# Mutations at an antibody interface with a PTS subunit IIA

The starting design was an antibody Fv against the PTS lactose/cellobiose transporter subunit IIA of Clostridium innocuum. All structures and binding changes came from prediction, not from lab measurement.

Target: MDDEIVECSMDMILNAGNARNACFQALEKMKDFSFCEAAELLEQAKQNILKSHQAHTGYMQKSIQQEQNEYCVLFAHAQDTLMTINTEINLTGYMMDIFRHYDERIRQLEAVIEKG

Starting Fv: VH: EVKLHQSGAELVNPGASVKISCKAPGYTSTVYINEWVKQRPGHGLEWIGEIFPLLGTINYNEKFKDKATFTADTSSNTAYMQLSSLTSDDSAVYYCAKGLFKYWGQGTTVTVSS VL: DIELTQSPSSMYASLGERVTITCKASQDVKGRFNWFQQKPGKSPKTLIYHATDRMDGVPSRFSGSGSGQDYSLIISSLEFEDMGIYYCLQDRYVPETFGGGTKLELK

In silico complex, binder last:
Amino acid sequence: MDDEIVECSMDMILNAGNARNACFQALEKMKDFSFCEAAELLEQAKQNILKSHQAHTGYMQKSIQQEQNEYCVLFAHAQDTLMTINTEINLTGYMMDIFRHYDERIRQLEAVIEKG
Amino acid sequence: EVKLHQSGAELVNPGASVKISCKAPGYTSTVYINEWVKQRPGHGLEWIGEIFPLLGTINYNEKFKDKATFTADTSSNTAYMQLSSLTSDDSAVYYCAKGLFKYWGQGTTVTVSS
Amino acid sequence: DIELTQSPSSMYASLGERVTITCKASQDVKGRFNWFQQKPGKSPKTLIYHATDRMDGVPSRFSGSGSGQDYSLIISSLEFEDMGIYYCLQDRYVPETFGGGTKLELK
Repeated sequence: MDDEIVECSMDMILNAGNARNACFQALEKMKDFSFCEAAELLEQAKQNILKSHQAHTGYMQKSIQQEQNEYCVLFAHAQDTLMTINTEINLTGYMMDIFRHYDERIRQLEAVIEKG
Repeated sequence: EVKLHQSGAELVNPGASVKISCKAPGYTSTVYINEWVKQRPGHGLEWIGEIFPLLGTINYNEKFKDKATFTADTSSNTAYMQLSSLTSDDSAVYYCAKGLFKYWGQGTTVTVSS
Repeated sequence: DIELTQSPSSMYASLGERVTITCKASQDVKGRFNWFQQKPGKSPKTLIYHATDRMDGVPSRFSGSGSGQDYSLIISSLEFEDMGIYYCLQDRYVPETFGGGTKLELK
């Protein structure tokens, strides 16, 4: 039991961390207006956070089925990490939509101003 | 896929005028540049001009300056092109596009009777 | 007016073949260059804008290159659905002008 909850917690943290790294790279691409690359990186982040969620759900279902309800500081930290990074990914998605829309508007203004 | 809706086909007499509409769905931006394009068999594509309601600017291809007139109604997200003094050379499919050609209409066929 | 000389006017190509369509402007258009695809009976569809930027939803096998007066559209591996007519457009100078088109047919 202790080994299983520790392994699950570490798996959750690892996958959430990989998701955060991809999400950060997407934000860097958006700074250069590289929205196609940013979207690909954000999709990677979503796939990695999904793996973290699956590990969490799988352990929680097994814990309920076995009627075991132990507090583990590492697992509590893993849950907090997962939920925090999931929020970061969702917010990055909204930011990408917003900045893509503004970039489109700016491109149209530039096109008209620069037209000879 | 977002599609612009253009008004239906027109069969008209020489010397008449027609007004083509181009409506974007209500959930799309109303700040797009509106482009108008002519296509005749054997003549490829010709740019007629554009209207940008946000800035109030209009650019006409000089070839069409006395032929086409652009207007827009931002409240309905609709652009209009009026073609006047029609001749057989004006028989074509007319396309609208918005957002630097990001979105295209289905085309409006204008046929000027001989 | 800026003249766009598009080549070839028509071509046949096999599935999986790399296809290149070129367009030469009569003067420098500063990268304000677009590529469209038109399938029979349909309206045009934008593939590439600003010479190299792929429109959302356009397959990655399509790419654009070039600067100044010389521009190219490249299809890295031709697919059945890529048949149709391709047009270039410069949007730097009024009037905006199109190339003559390239009809792409399956060999």

Heavy and light chain residues carry H: and L:, target residues have no prefix, and numbering is sequential along each chain. The Fv sat on the target's C-terminal helix. H:Ile33, H:Phe52 and H:Leu100 covered a patch formed by Gln108, Leu109, Ala111 and Val112, flanked by salt bridges to Arg100, Glu104, Arg107, Glu114 and Lys115. Each variant was compared with the reference, the best design up to that point.

## CDR-L2 and the central patch

The first variant had glutamine in place of L:Asp53, which had formed a salt bridge with Arg107. With this mutation, predicted binding went up, and the variant became the reference. The glutamine only grazed Phe33, but L:Arg54 gained contact with Cys36 and a salt bridge to Glu40, and H:Tyr32 reached Arg105. These neighboring gains may have outweighed the lost charge pair.

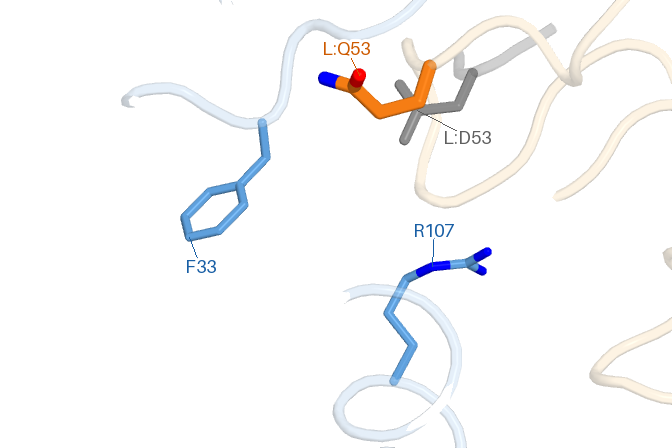
Glutamine (orange) in place of L:Asp53 (gray), with target residues Phe33 and Arg107 (blue). The close-ups each come from a single predicted structure, whose polar contacts are dashed; the text counts only contacts that most of the models share.

Methionine went in place of H:Leu100, which had rested on Arg107, Gln108 and Ala111. Afterward, computed affinity was far lower. The complex could not be modelled reliably, but the patch may suit compact, branched leucine better than a longer, flexible chain.

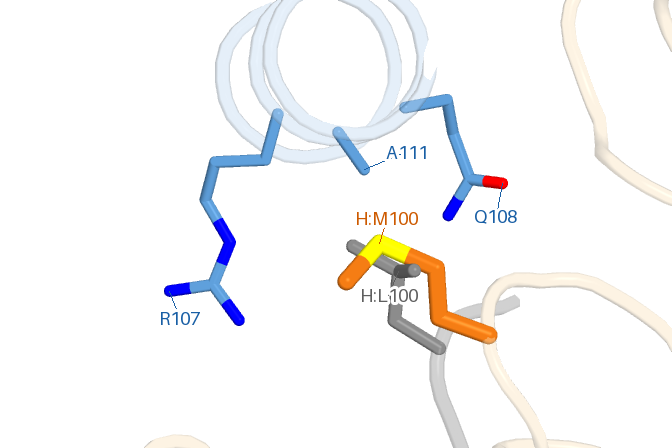
Methionine in place of H:Leu100, with Arg107, Gln108 and Ala111.

Proline in place of H:Ile33 came with isoleucine in place of H:Phe52. Both old residues had touched Gln108 and Val112; H:Ile33 also hydrogen-bonded to Gln108 through its backbone, and H:Phe52 covered Leu109. The pair greatly weakened the predicted interaction and left the pose uncertain. Proline lacks a backbone NH and isoleucine offers no flat ring, so either could have been responsible.

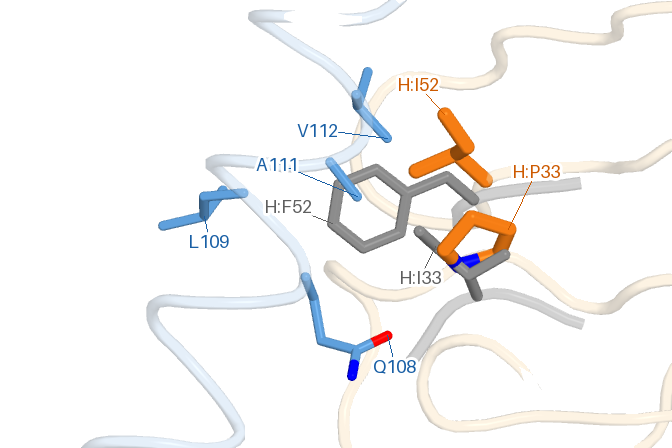
Proline in place of H:Ile33 and isoleucine in place of H:Phe52, overlaid on the earlier pose, with Gln108, Leu109, Ala111 and Val112.

## The light-chain flank and heavy-chain loops

Next came glutamate in place of L:Arg54, the partner of Cys36 and Glu40, and phenylalanine in place of L:Arg92, which had hydrogen-bonded to the Glu114 backbone. This variant was expected to be much less able to bind. It gave no dependable pose. Repulsion from Glu40 was a plausible cause, though the mutations were not separated.

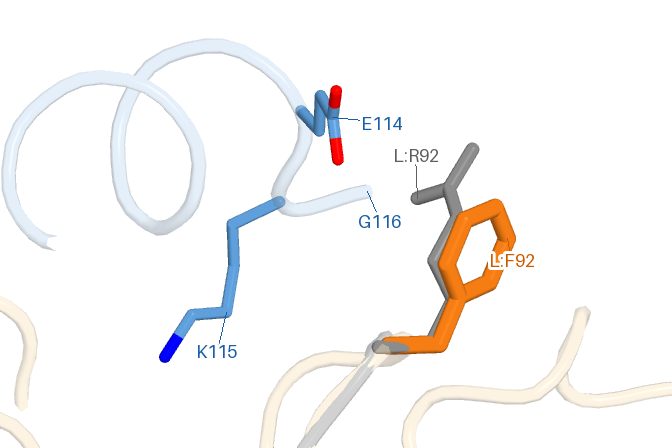
Phenylalanine in place of L:Arg92, overlaid on the earlier pose, with Glu114, Lys115 and Gly116.

Tyrosine in place of H:Phe52, on the central patch, was paired with tryptophan in place of L:Tyr49, a framework residue lying against Arg107. Modelled affinity came out far behind the reference. The binding mode was unresolved, and either the added hydroxyl or the larger ring might have crowded the interface.

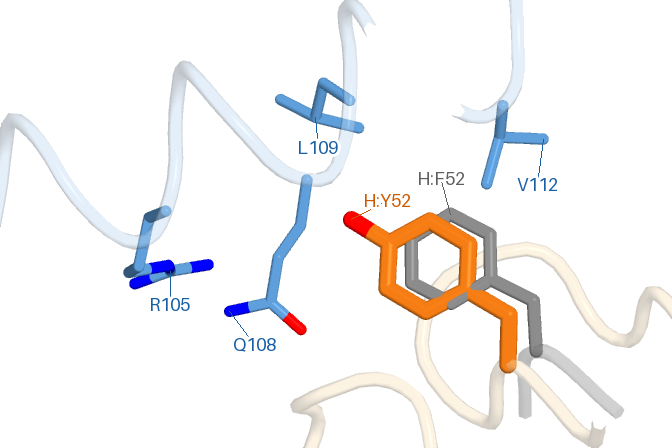
Tyrosine in place of H:Phe52, with Arg105, Gln108, Leu109 and Val112.

Isoleucine in place of L:Tyr49, beside Arg107, accompanied glutamate in place of L:Tyr93, which had no persistent target contact. Judged against the reference, they conferred sharply diminished predicted binding. No trustworthy pose emerged; losing the ring against Arg107 was one possible reason.

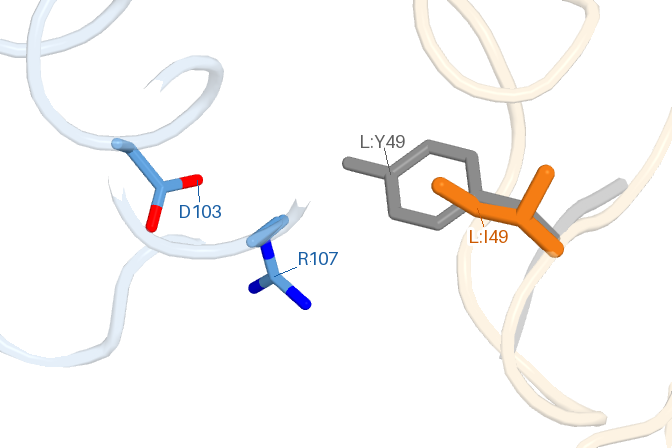
Isoleucine in place of L:Tyr49, with Asp103 and Arg107.

Tyrosine went in place of H:Val31, which had no steady contact, and valine in place of H:Thr57, which had touched Val112. With both applied, computed binding rose, making this the new reference. H:Tyr31 lay against Arg105, H:Val57 stayed on Val112, and L:Arg92 settled against Glu114, while H:Tyr32 left Arg105 and H:Leu54 left Leu109. A ring against arginine and a fully nonpolar partner for Val112 could each have helped.

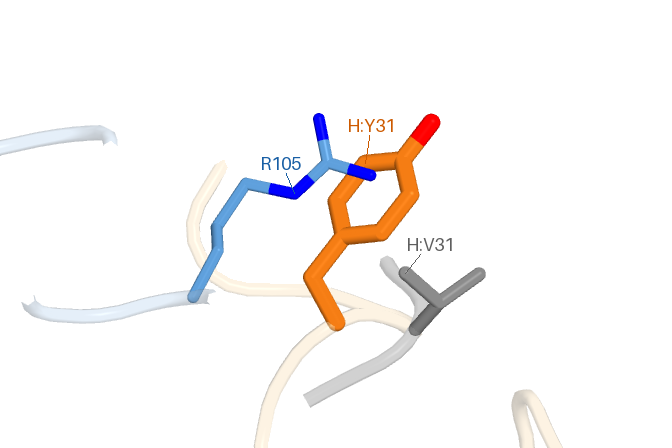
Tyrosine in place of H:Val31, with Arg105.

## Around Arg107 and the helix end

Alanine in place of L:Arg32, which had formed a salt bridge with Glu114, was combined with tryptophan in place of L:Tyr49, next to Arg107. After these mutations, predicted affinity was much lower. Alanine made no lasting contact and L:Glu96 lost its packing on Lys115, although tryptophan still touched Arg107. The missing salt bridge may have contributed, but its share was unknown.

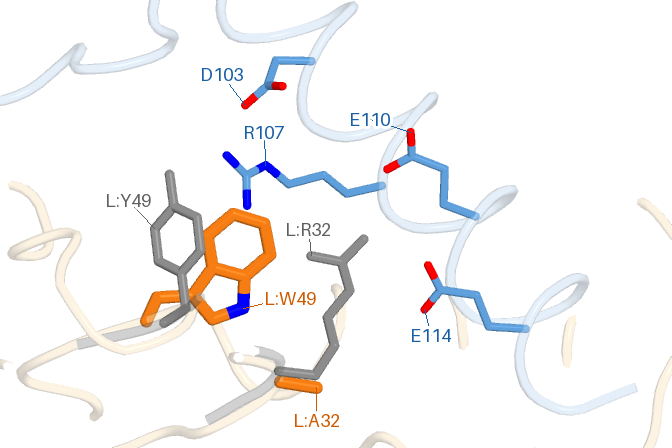
Alanine in place of L:Arg32 and tryptophan in place of L:Tyr49, with Asp103, Arg107, Glu110 and Glu114.

Isoleucine in place of H:Tyr31 and valine in place of L:Tyr49 exchanged the rings lying on Arg105 and Arg107. The combination weakened the modelled interaction. Isoleucine only brushed Gln108, valine lost the target, and H:Tyr32 lost its hydrogen bond to Glu104. L:His50 and L:Gln53 gained hydrogen bonds to Arg107, apparently too little to compensate.

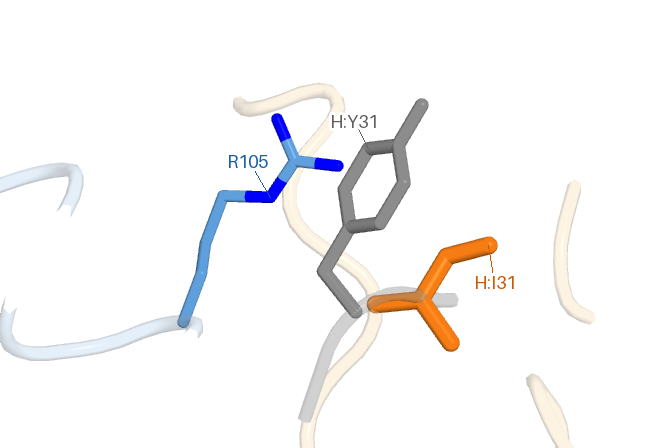
Isoleucine in place of H:Tyr31, with Arg105.

Tryptophan in place of L:Tyr49, against Arg107, was then tried alone. It was predicted to leave the Fv far less able to bind. The ring still met Arg107 and L:Gln53 gained a hydrogen bond there, so the contacts did not explain the drop. This mutation alone could, however, account for the losses in both earlier tryptophan variants.

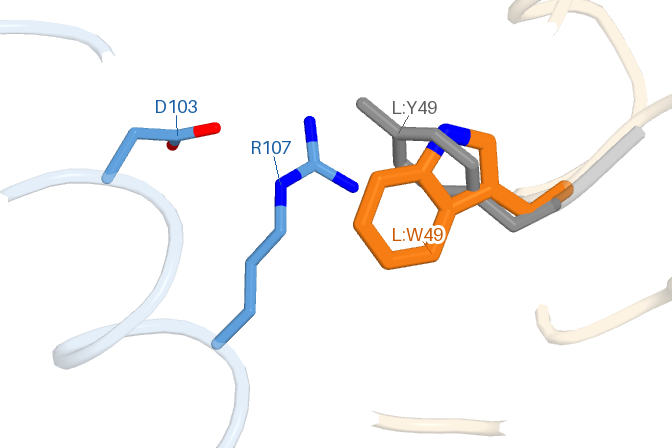
Tryptophan in place of L:Tyr49, with Asp103 and Arg107.

Proline went in place of L:Arg92, which had touched Glu114 and hydrogen-bonded to its backbone. Computed affinity came out about even, and the reference stayed. A backbone hydrogen bond with Gly116 replaced the old contacts, suggesting that the arginine side chain was dispensable.

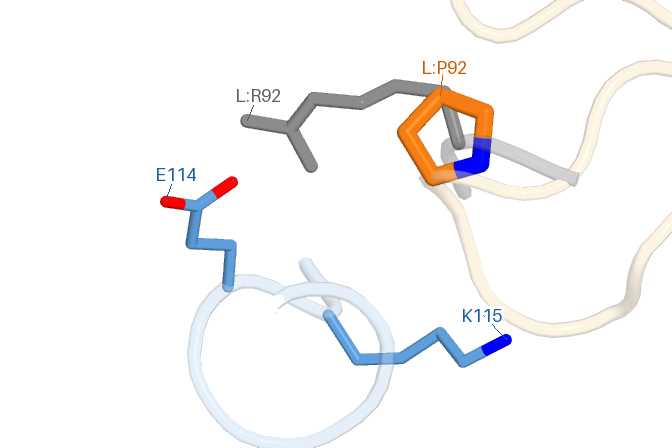
Proline in place of L:Arg92, with Glu114 and Lys115.

Another variant had lysine in place of L:Tyr49, the ring on Arg107. Against the reference, it conferred greatly diminished predicted binding. Lysine held no steady contact and L:Arg54 left Cys36, while L:His50 and L:Gln53 hydrogen-bonded to Arg107. Like charges may have repelled, but the losses with neutral replacements suggested a broader need for tyrosine's shape.

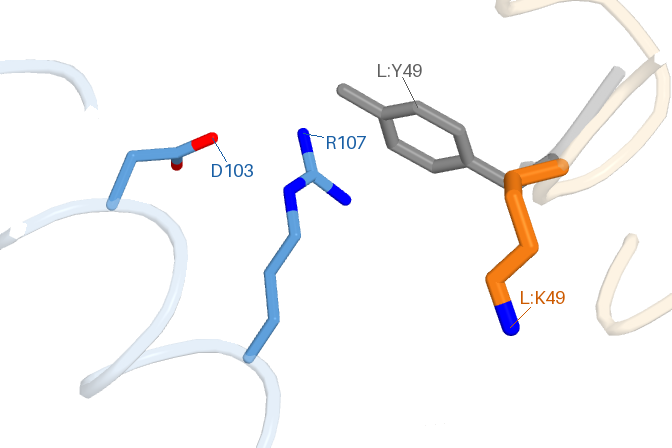
Lysine in place of L:Tyr49, with Asp103 and Arg107.

Lysine in place of L:Gly31, which had no stable contact, came with aspartate in place of L:Glu96, which had packed and paired with Lys115. With both applied, modelled binding stayed roughly flat, and neither was kept. The new lysine found no partner, while the shorter acid retained the salt bridge, probably the important feature there.

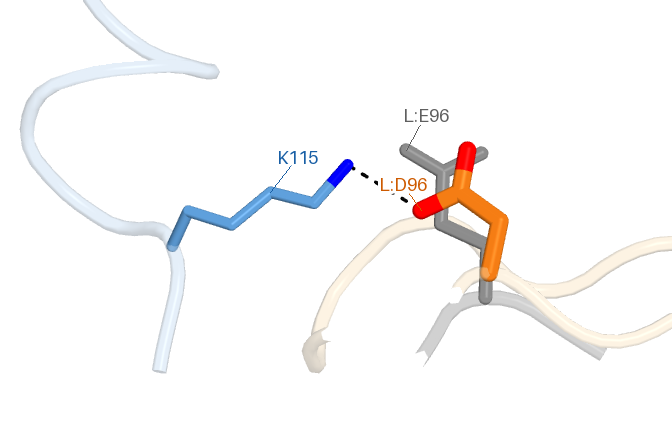
Aspartate in place of L:Glu96, with Lys115.

## Around Glu104 and CDR-L2

Serine went in place of H:Tyr32, which had hydrogen-bonded to Glu104 and rested on Gln108, and lysine in place of L:Arg54, the partner of Cys36 and Glu40. Afterward, predicted affinity was lower. Serine scarcely reached Gln108, lysine kept Cys36 but lost the salt bridge, and H:Tyr31 left Arg105. Both replacements may have lacked the necessary reach.

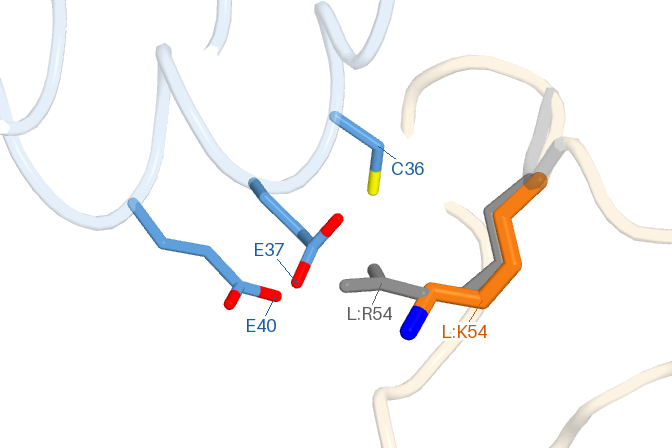
Lysine in place of L:Arg54, with Cys36, Glu37 and Glu40.

Phenylalanine in place of H:Tyr32, at Glu104 and Gln108, was paired with histidine in place of L:Tyr49, at Arg107. Together they severely weakened the computed interaction. No convincing pose remained. Phenylalanine lacks the hydroxyl suited to Glu104, but the sensitivity of L:Tyr49 could equally have explained the result.

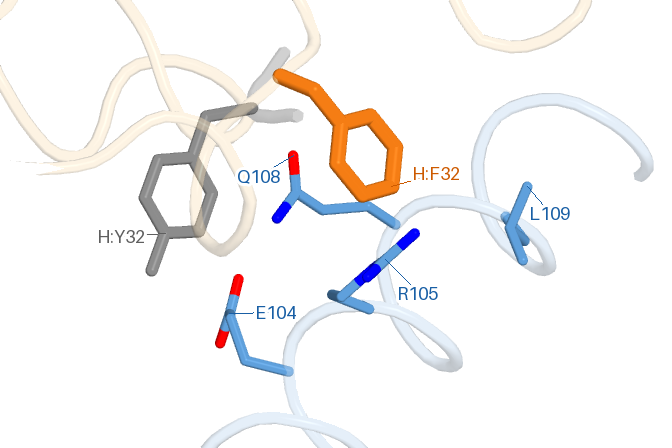
Phenylalanine in place of H:Tyr32, with Glu104, Arg105, Gln108 and Leu109.

Leucine went in place of L:Asp56, which had formed a salt bridge with Arg100 but sat near the like-charged Glu104, and tyrosine in place of L:Asp91, which had grazed Lys115. The variant was expected to be better able to bind, and it became the reference. Leucine lightly touched Phe35, Cys36, Ala39 and Arg100, and tyrosine still only grazed Lys115. H:Tyr103 gained a hydrogen bond to Glu104, H:Tyr32 packed against that glutamate, and H:Tyr27 reached His101, although some packing on Gln108 and Val112 was lost. Relief of repulsion near Glu104 may have helped, but neither mutation was tested alone.

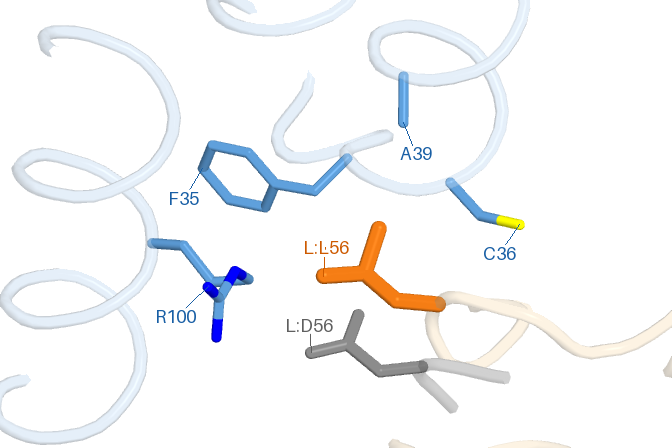
Leucine in place of L:Asp56, with Phe35, Cys36, Ala39 and Arg100.

Arginine in place of L:Lys30, which had no regular contact, accompanied tyrosine in place of L:His50, which had packed on and hydrogen-bonded to Arg107. Predicted affinity came out about level, so the reference stood. The arginine stayed unengaged, and tyrosine kept the packing without the hydrogen bond.

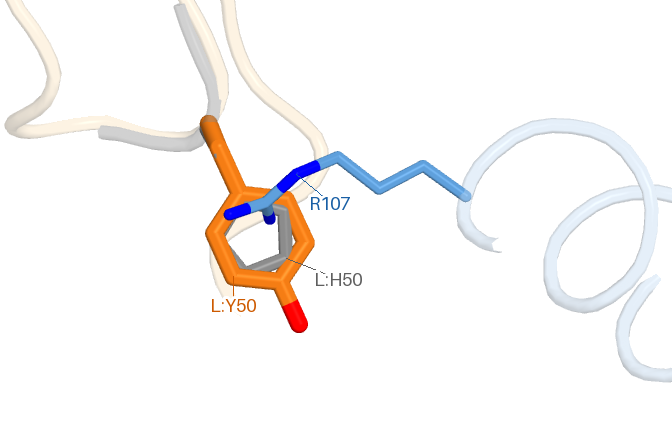
Tyrosine in place of L:His50, with Arg107.

Tyrosine in place of L:His50, on Arg107, was also combined with serine in place of L:Thr52, which had no steady contact. Judged against the reference, they conferred little change in modelled binding and were not kept. Serine stayed clear of the target and tyrosine again lay on Arg107, suggesting that either ring could serve.

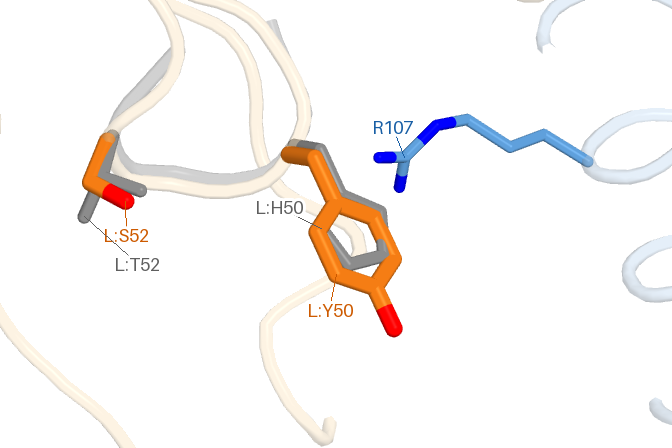
Tyrosine in place of L:His50 and serine in place of L:Thr52, with Arg107.

## The interface as a whole

The best design carried H:Tyr31, H:Val57, L:Gln53, L:Leu56 and L:Tyr91. It was predicted to bind far better than the start, with a confidently modelled interface.

Final Fv: VH: EVKLHQSGAELVNPGASVKISCKAPGYTSTYYINEWVKQRPGHGLEWIGEIFPLLGVINYNEKFKDKATFTADTSSNTAYMQLSSLTSDDSAVYYCAKGLFKYWGQGTTVTVSS VL: DIELTQSPSSMYASLGERVTITCKASQDVKGRFNWFQQKPGKSPKTLIYHATQRMLGVPSRFSGSGSGQDYSLIISSLEFEDMGIYYCLQYRYVPETFGGGTKLELK

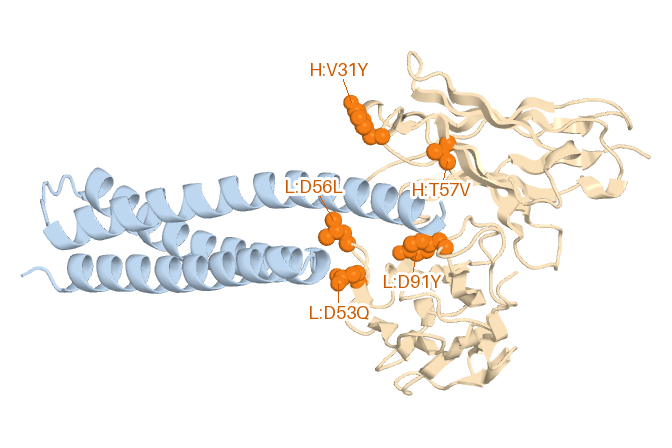
The final complex, with the target pale blue, the Fv pale orange and the changed side chains as orange spheres.

The predictions favored a hydrophobic center, with H:Ile33, H:Phe52 and H:Leu100 over Gln108, Leu109, Ala111 and Val112. Around it they favored rings against arginines: H:Tyr31 at Arg105, and L:Tyr49 with histidine or tyrosine at L:50 near Arg107. Glu104 was served by H:Tyr32, H:Tyr103 and H:Lys102. Charge pairs completed the rim, with L:Arg54 at Glu40, L:Arg32 at Glu114, and H:Glu50 and an acid at L:96 meeting Lys115.

The predictions argued most clearly against replacing L:Tyr49 or putting methionine in place of H:Leu100. Evidence from paired mutations also discouraged disturbing H:Tyr32, H:Ile33, H:Phe52 or L:Arg54. Not every salt bridge was worth keeping: the favored design had neutral residues at L:53 and L:56, where aspartates had once paired with target arginines.